Biochemist: The target is a HicB family protein from Lichenibacterium minor: MKPYIGIVHHDAGSAYGVTFPDASGCFSASDTIDDVFVTAEEALGLWLETAAAEMSAIPQPRDLSVLRCDAHWVESFADAAFVIAVPSPARAFHVAA

The starting binder is a nanobody, numbered sequentially along its chain: QVQLVESGGGLVQAGGSLRLSCAVSGRTDSIGAVGWFRQAPGKEREFVATIIWSSGIPLYADSVKGRFTISRDTAKNMVFLQMNSLKIEDTALYYCAVIRTRGGVIVVYAKFVDYWGQGTQVTVSS

The two are predicted to dock like this:
């Protein structure tokens, strides 16, 4: 399964926030850069599990090259501190943490 | 332990505007997101808009993008929903909702709402 792209923003003095263009309603915040990926992965796992349980549509994750051309996300990418690719953990579908 | 008080609902003609307010009081630690859900008669409660408390990042349902704007005042613990270009299908009971963060994770679904307001009615007439 392709990873979901996470857009990371960080204003000085604030947490690292992650948004997911293809996982609407999934967010994470971490106090340190070391925790960004782990917290984003936890958030994505919970979002996927919840969407499946609610029988909601789960958009396929788009490639970064496609997302960078999407007018809805151009400003978010321009403002990003960095971008991450977050794999879908298989265990997130079986057990909530 | 958290109380949510909505205001600003009412009757308005299609194309009009309303501004909803939500005052959040009580134990406000661990707020992850504050926002709005709505329930039309005979329908399930649906997401409208939310704002991430710490960052101010908004999220909107597709049906309201470009027409509604969510904002927050962290000093007063208030959230506002400016609703423009209202349509008859926007008629609903609007609930303020709080989702608490858990280890930095915020997932915006009704099942994760920890506190609901009593709701404020918005009625859009033709």
């Amino acid at each position: 399964m392709k990873p979901y792209i996470g857009i990371v923003h960080h204003d000085a003095g604030s947490a690292y926030g992650v948004t997911f263009p293809d996982a609407s309603g999934c967010f994470s915040a971490s106090d340190t850069i070391d925790d960004v990926f782990v917290t984003a992965e936890e958030a994505l796992g919970l979002w996927l599990e919840t969407a499946a349980a609610e029988m909601s549509a789960i958009p396929q994750p788009r490639d970064l090259s496609v997302l960078r051309c999407d007018a809805h996300w151009v400003e978010s990418f321009a403002d990003a501190a960095f971008v991450i690719a977050v794999p879908s953990p298989a265990r997130a579908f079986h057990v909530a943490a | 332990q958290v109380q949510l008080v909505e205001s600003g609902g009412g009757l308005v003609q299609a194309g009009g505007s309303l501004r909803l307010s939500c005052a959040v009081s009580g134990r406000t630690d661990s707020i992850g997101a504050v926002g709005w859900f709505r329930q039309a008669p005979g329908k399930e409660r649906e997401f409208v808009a939310t704002i991430i408390w710490s960052s101010g990042i908004p999220l909107y349902a597709d049906s309201v993008k470009g027409r509604f704007t969510i904002s927050r005042d962290t000093a007063k613990n208030m959230v506002f929903l400016q609703m423009n270009s209202l349509k008859i299908e926007d008629t609903a009971l609007y609930y303020c909702a709080v989702i608490r963060t858990r280890g930095g994770v915020i997932v915006v679904y009704a099942k994760f709402v920890d506190y609901w307001g009593q709701g404020t009615q918005v009625t859009v007439s033709s």

Where does it sit?

Structural biologist: Its CDR2 lies over target strands bearing H9, T19 and F27. CDR3 hydrogen-bonds to the target backbone at G25, F27 and A29, and meets the helical surface from E42 to E54. All structures and outcomes here are computed predictions, untested by experiment.

Biochemist: Round one combines I52V in CDR2 with I106L and F112Q in CDR3. Would they impair recognition?

Structural biologist: Yes, predicted recognition is severely impaired. V52 and L106 still meet target F27, while Q112 only grazes target L46 and T50, which F112 covered. The contacts don't settle which edit is responsible.

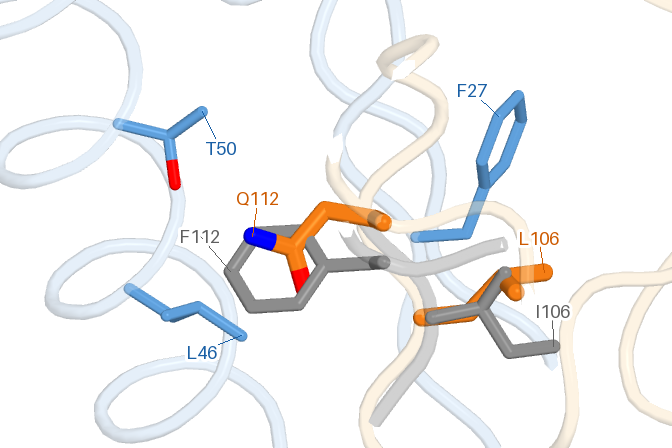
I106L and F112Q near target F27, L46 and T50, with old side chains gray, new ones orange and target residues blue. Throughout, dashed lines are the polar contacts of just the one model drawn; some don't hold up in repeat predictions, and the text doesn't count them.

Biochemist: With S55I and P58T in CDR2 and A110P in CDR3, would it lose grip?

Structural biologist: No, its modelled grip tightens, making this the running best. S55 had no steady contact, whereas I55 rests on target A15 and G17, small residues that plausibly leave room for a hydrophobic side chain. Positions 58 and 110 stay off the target but could influence loop shape.

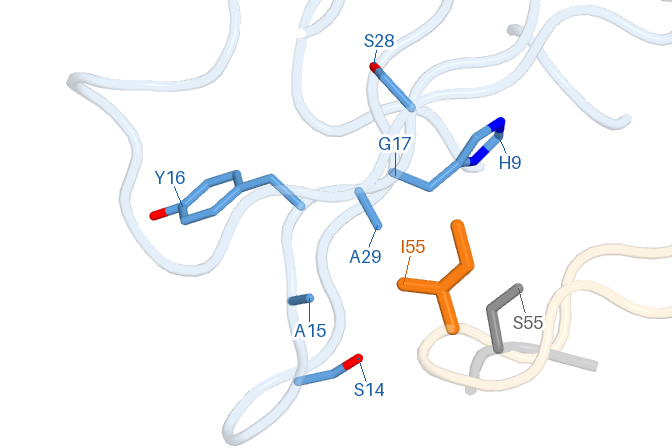
S55I beside target A15, G17 and A29.

Biochemist: Do I52L and G56P, both in CDR2, gain or lose affinity?

Structural biologist: They gain predicted affinity, and both carry forward. L52 meets target F27 as I52 did. Binder T50 now joins it and I55 reaches target H9, though I57 leaves target T19. Like the glycine, P56 makes no steady contact, but it may stiffen the loop.

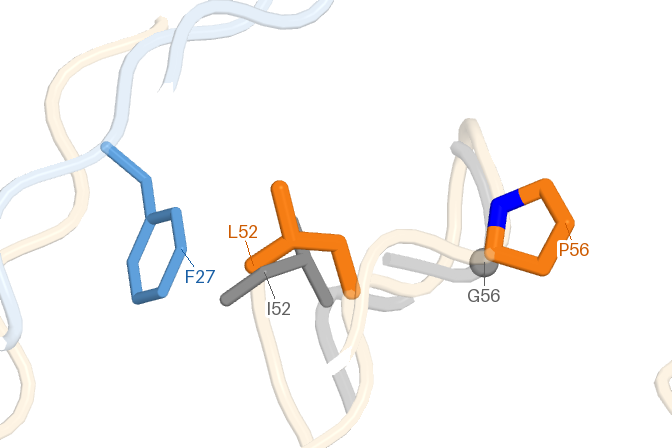
I52L and G56P with target F27.

Biochemist: Take I55E with the CDR3 edits I99T, V107I and Y109L. Stronger or weaker?

Structural biologist: Predicted weaker, so they are dropped. E55 trades target H9 for A15, bringing charge to a largely nonpolar patch, which may be costly. I107 adds target C26 and A43, L109 keeps target T50 but loses E54 and M55, and position 99 stays out of contact.

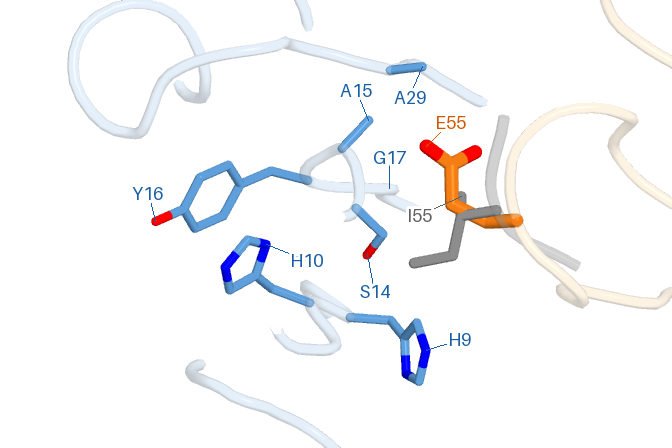
I55E near target H9, A15 and G17.

Biochemist: Rate S54N in CDR2, with T101N, Y109L and F112T in CDR3, for affinity.

Structural biologist: Most likely positive in the model, and this becomes the running best. L109 lies against target W47 and T50, and T112 keeps target T50 while giving up L46. I55 gains target G17 and A29, and V107 gains A43. N54 loses the serine's faint contacts, and N101 just brushes target A29. Shedding aromatic bulk may let the loops settle closer.

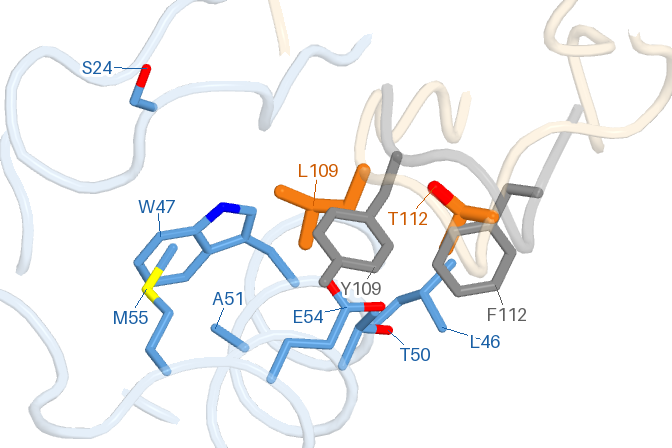
Y109L and F112T by target L46, W47, T50 and E54.

Biochemist: How do L52M, I57N and L109A rank against the running best?

Structural biologist: Far below it in predicted binding. M52 still meets target F27. In CDR2, I57 spanned target H9, G17, T19 and F27, but polar N57 retains only F27. A109 loses target W47, and framework K65 loses its hydrogen bond to target H72. Reduced hydrophobic coverage is a likely cause.

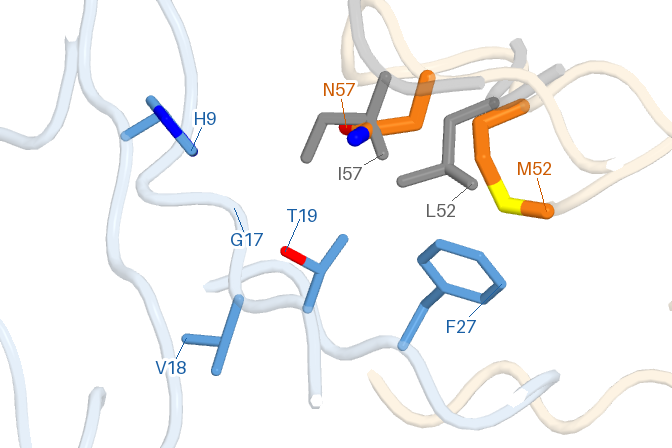
I57N and L52M near target H9, G17, T19 and F27.

Biochemist: Suppose I claim that L52T, L59T, G103A and I106V impair recognition. True?

Structural biologist: True, and heavily, in the prediction. CDR2's L59 covered target S24, F27 and W73, whereas T59 makes only glancing contacts. T52 and V106 still touch target F27, and CDR3 position 103 skims target T39 as before. Shortening side chains around F27 probably leaves its ring less snugly enclosed.

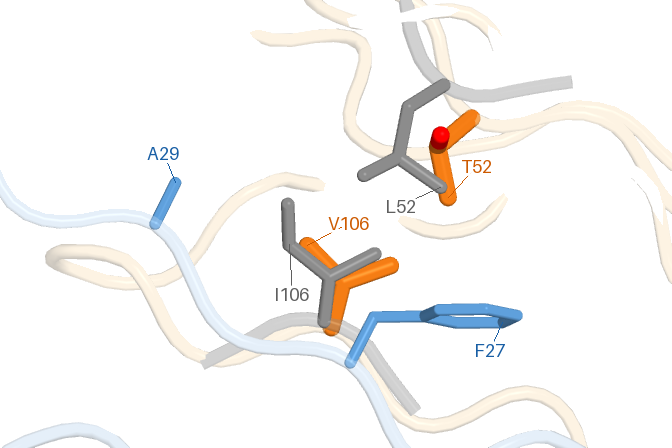
I106V and L52T beside target F27 and A29.

Biochemist: Would V107I, V108P and T112V in CDR3 loosen its grip?

Structural biologist: Yes, the computed grip loosens sharply. V108 makes a backbone hydrogen bond with target G25, and P108, lacking an amide hydrogen, loses it. That is the likeliest cause, although I107 also loses target A43 and V112 leaves target T50.

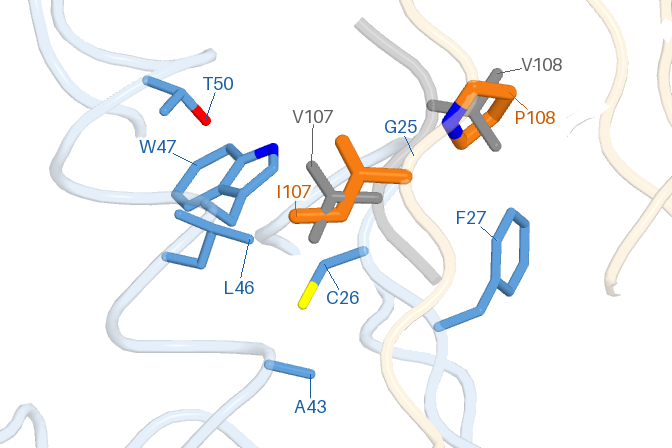
V107I and V108P near target G25, F27, L46 and W47.

Biochemist: Is affinity gained or lost with L59T and V107W?

Structural biologist: Much predicted affinity is lost. T59 gives up target S24 and W73. W107 swaps target A43 for C26, while binder L109 and T112 lose their hold on the helix. The bulky ring may push CDR3 away, and a new salt bridge from K111 to target E54 doesn't rescue the variant.

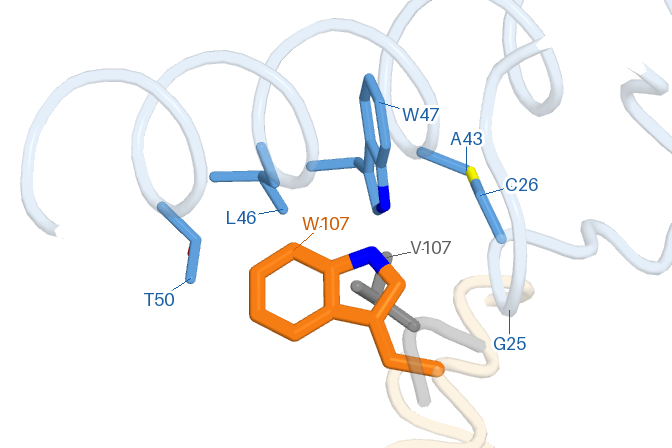
V107W among target C26, A43, L46 and W47.

Biochemist: Would T50S in CDR2 with V108T make a stronger or weaker binder?

Structural biologist: Weaker, by prediction. Without threonine's methyl group, S50 hardly reaches target F27. T108 keeps valine's contacts and adds a hydrogen bond to target G25, which may not repay placing a hydroxyl beside the aromatic ring.

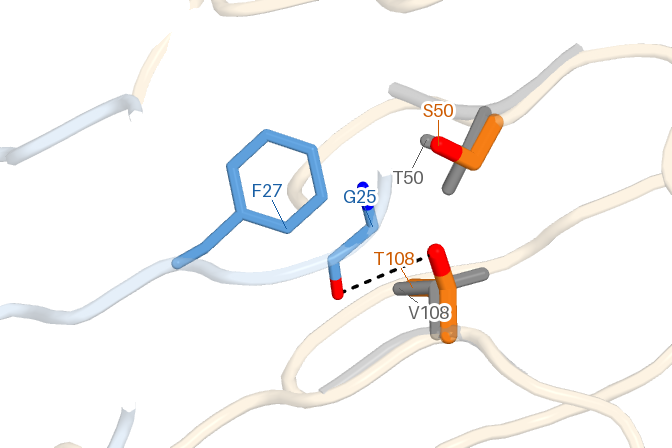
V108T and T50S with target G25 and F27.

Biochemist: Are L52E and V105W positive, negative or null for affinity?

Structural biologist: Most likely strongly negative, and the model can't place this binder reliably. L52 lay on target F27, and CDR3's V105 on target E42 and A43. Charge against the ring or bulk against the helix could be responsible, but the new contacts are unknown.

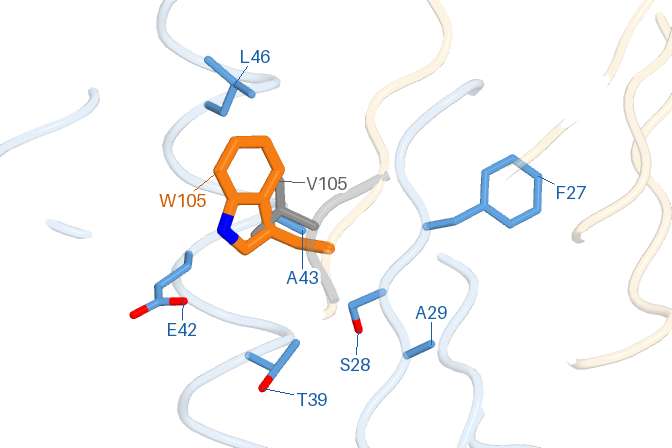
V105W with target E42, A43 and neighboring residues.

Biochemist: Where would V105I, L109K and K111R, all in CDR3, rank?

Structural biologist: About level in predicted binding, so the running best stays. I105 keeps valine's partners. K109 still lies along target W47 and T50, as its long hydrocarbon stem allows, and adds a salt bridge to target E54. R111 retains E54 and adds target A53. These extra contacts bring no net benefit.

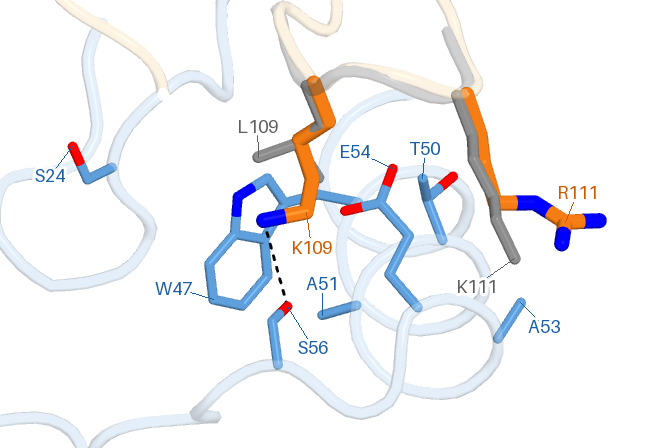
L109K and K111R near target W47, T50, A53 and E54.

Biochemist: Would V107I with K111R impair recognition?

Structural biologist: No, modelled recognition holds steady, and the running best is unchanged. I107 adds target C26 to valine's contacts, and R111 adds a salt bridge with target E54. Both conservative edits seem tolerated here.

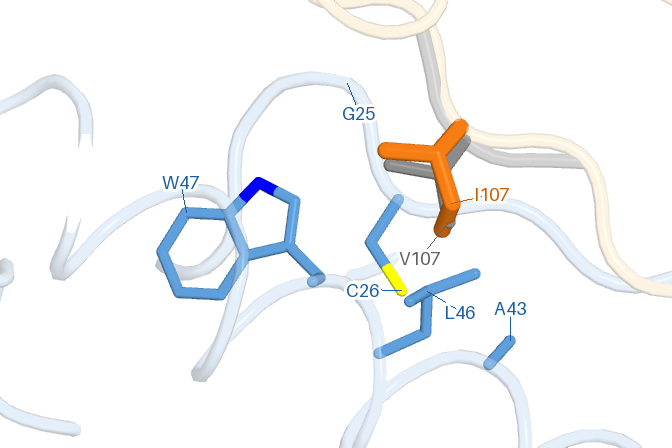
V107I among target C26, A43, L46 and W47.

Biochemist: With T50H, I55V and N101R, does its grip slip?

Structural biologist: Yes, the predicted grip is far looser. V55 keeps target G17 but loses A15 and A29, suggesting it is too short. H50 still touches target F27, though perhaps less comfortably than threonine, and R101 loses the faint contact with A29.

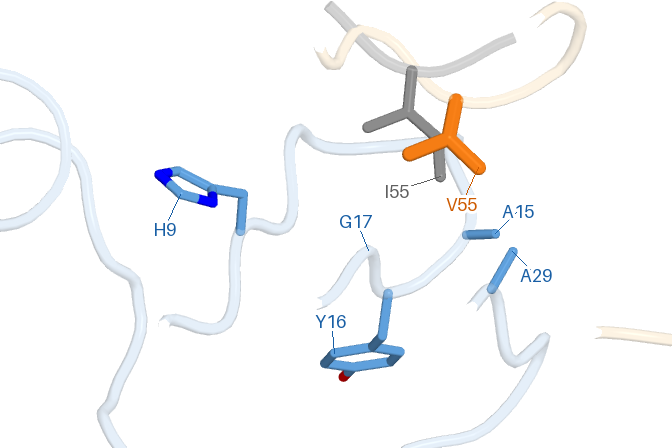
I55V near target A15, G17 and A29.

Biochemist: What do L52M, L59Y and G104S do to affinity?

Structural biologist: Predicted affinity falls steeply. M52 and binder I57 both come off target F27, while Y59 exchanges target S24 and W73 for T19. In CDR3, S104 keeps glycine's backbone bond to target A29, adds another hydrogen bond there and touches T39. Disrupted packing around F27 probably outweighs those gains.

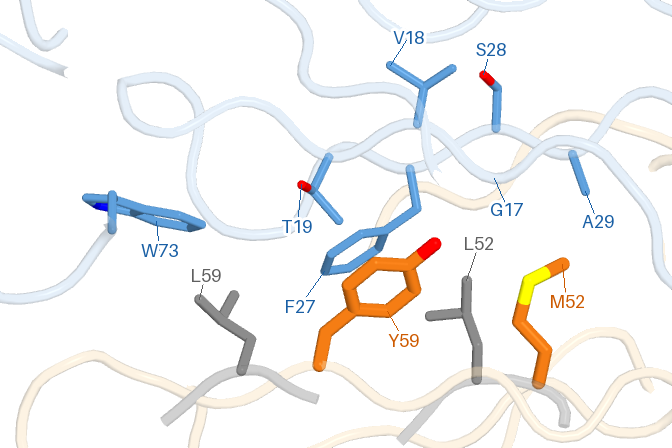
L59Y and L52M near target T19, F27 and W73.

Biochemist: And I55A with G104E: stronger or weaker?

Structural biologist: Far weaker in the model. A55 loses target A15 and A29 and scarcely reaches G17. E104 keeps the backbone bond to A29 and adds hydrogen bonds, but sits near the negative charges of target D31 and D35. Lost packing and repulsion could both contribute.

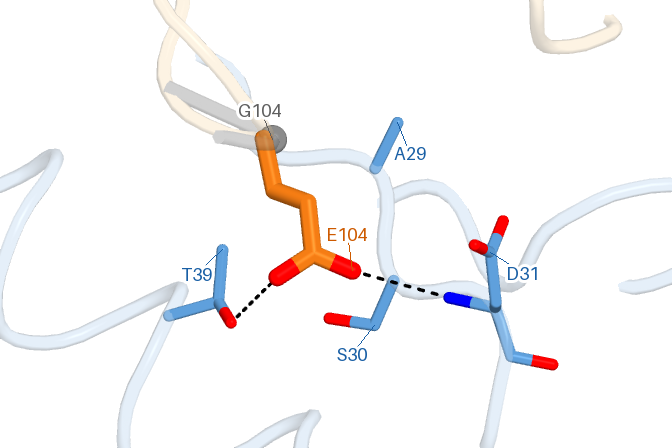
G104E beside target A29, S30, D31 and T39.

Biochemist: Which design is best overall?

Structural biologist: The round-five design, predicted to bind far better than the start, with a confidently modelled interface. It carries I52L, S54N, S55I, G56P, P58T, T101N, Y109L, A110P and F112T: QVQLVESGGGLVQAGGSLRLSCAVSGRTDSIGAVGWFRQAPGKEREFVATILWNIPITLYADSVKGRFTISRDTAKNMVFLQMNSLKIEDTALYYCAVIRNRGGVIVVLPKTVDYWGQGTQVTVSS

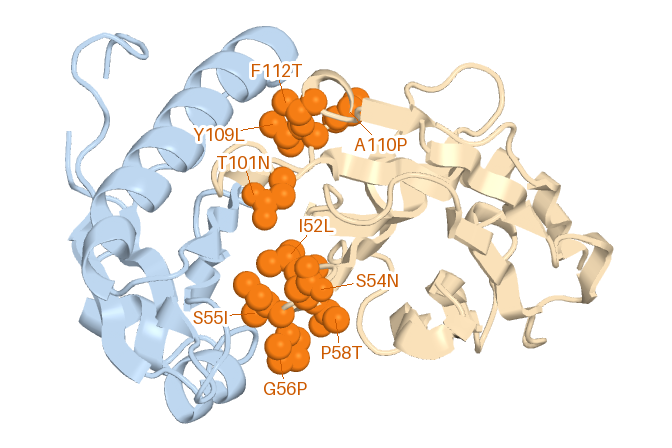
The final complex, with target pale blue, binder pale orange and side chains that differ from the start as orange spheres.

Biochemist: What does this target want from a binder?

Structural biologist: The edits came in groups, so individual preferences are inferred. The predictions favor enclosing target F27 with binder T50, L52, I57, L59, I106 and V108, with I55 covering target A15, G17 and A29. They favor intact backbone hydrogen bonds from binder 104, 106 and 108, with glycine at 104. Against the helix, valine or isoleucine suits 105 and 107, leucine or lysine suits 109, and threonine serves at 112.

They disfavor shorter or more polar side chains around target F27, shrinking binder 55, acidic residues at 52, 55 or 104, proline at 108, and tryptophan at 105 or 107. Extra salt bridges to target E54 bring no evident predicted gain, so close hydrophobic fit and backbone pairing come first.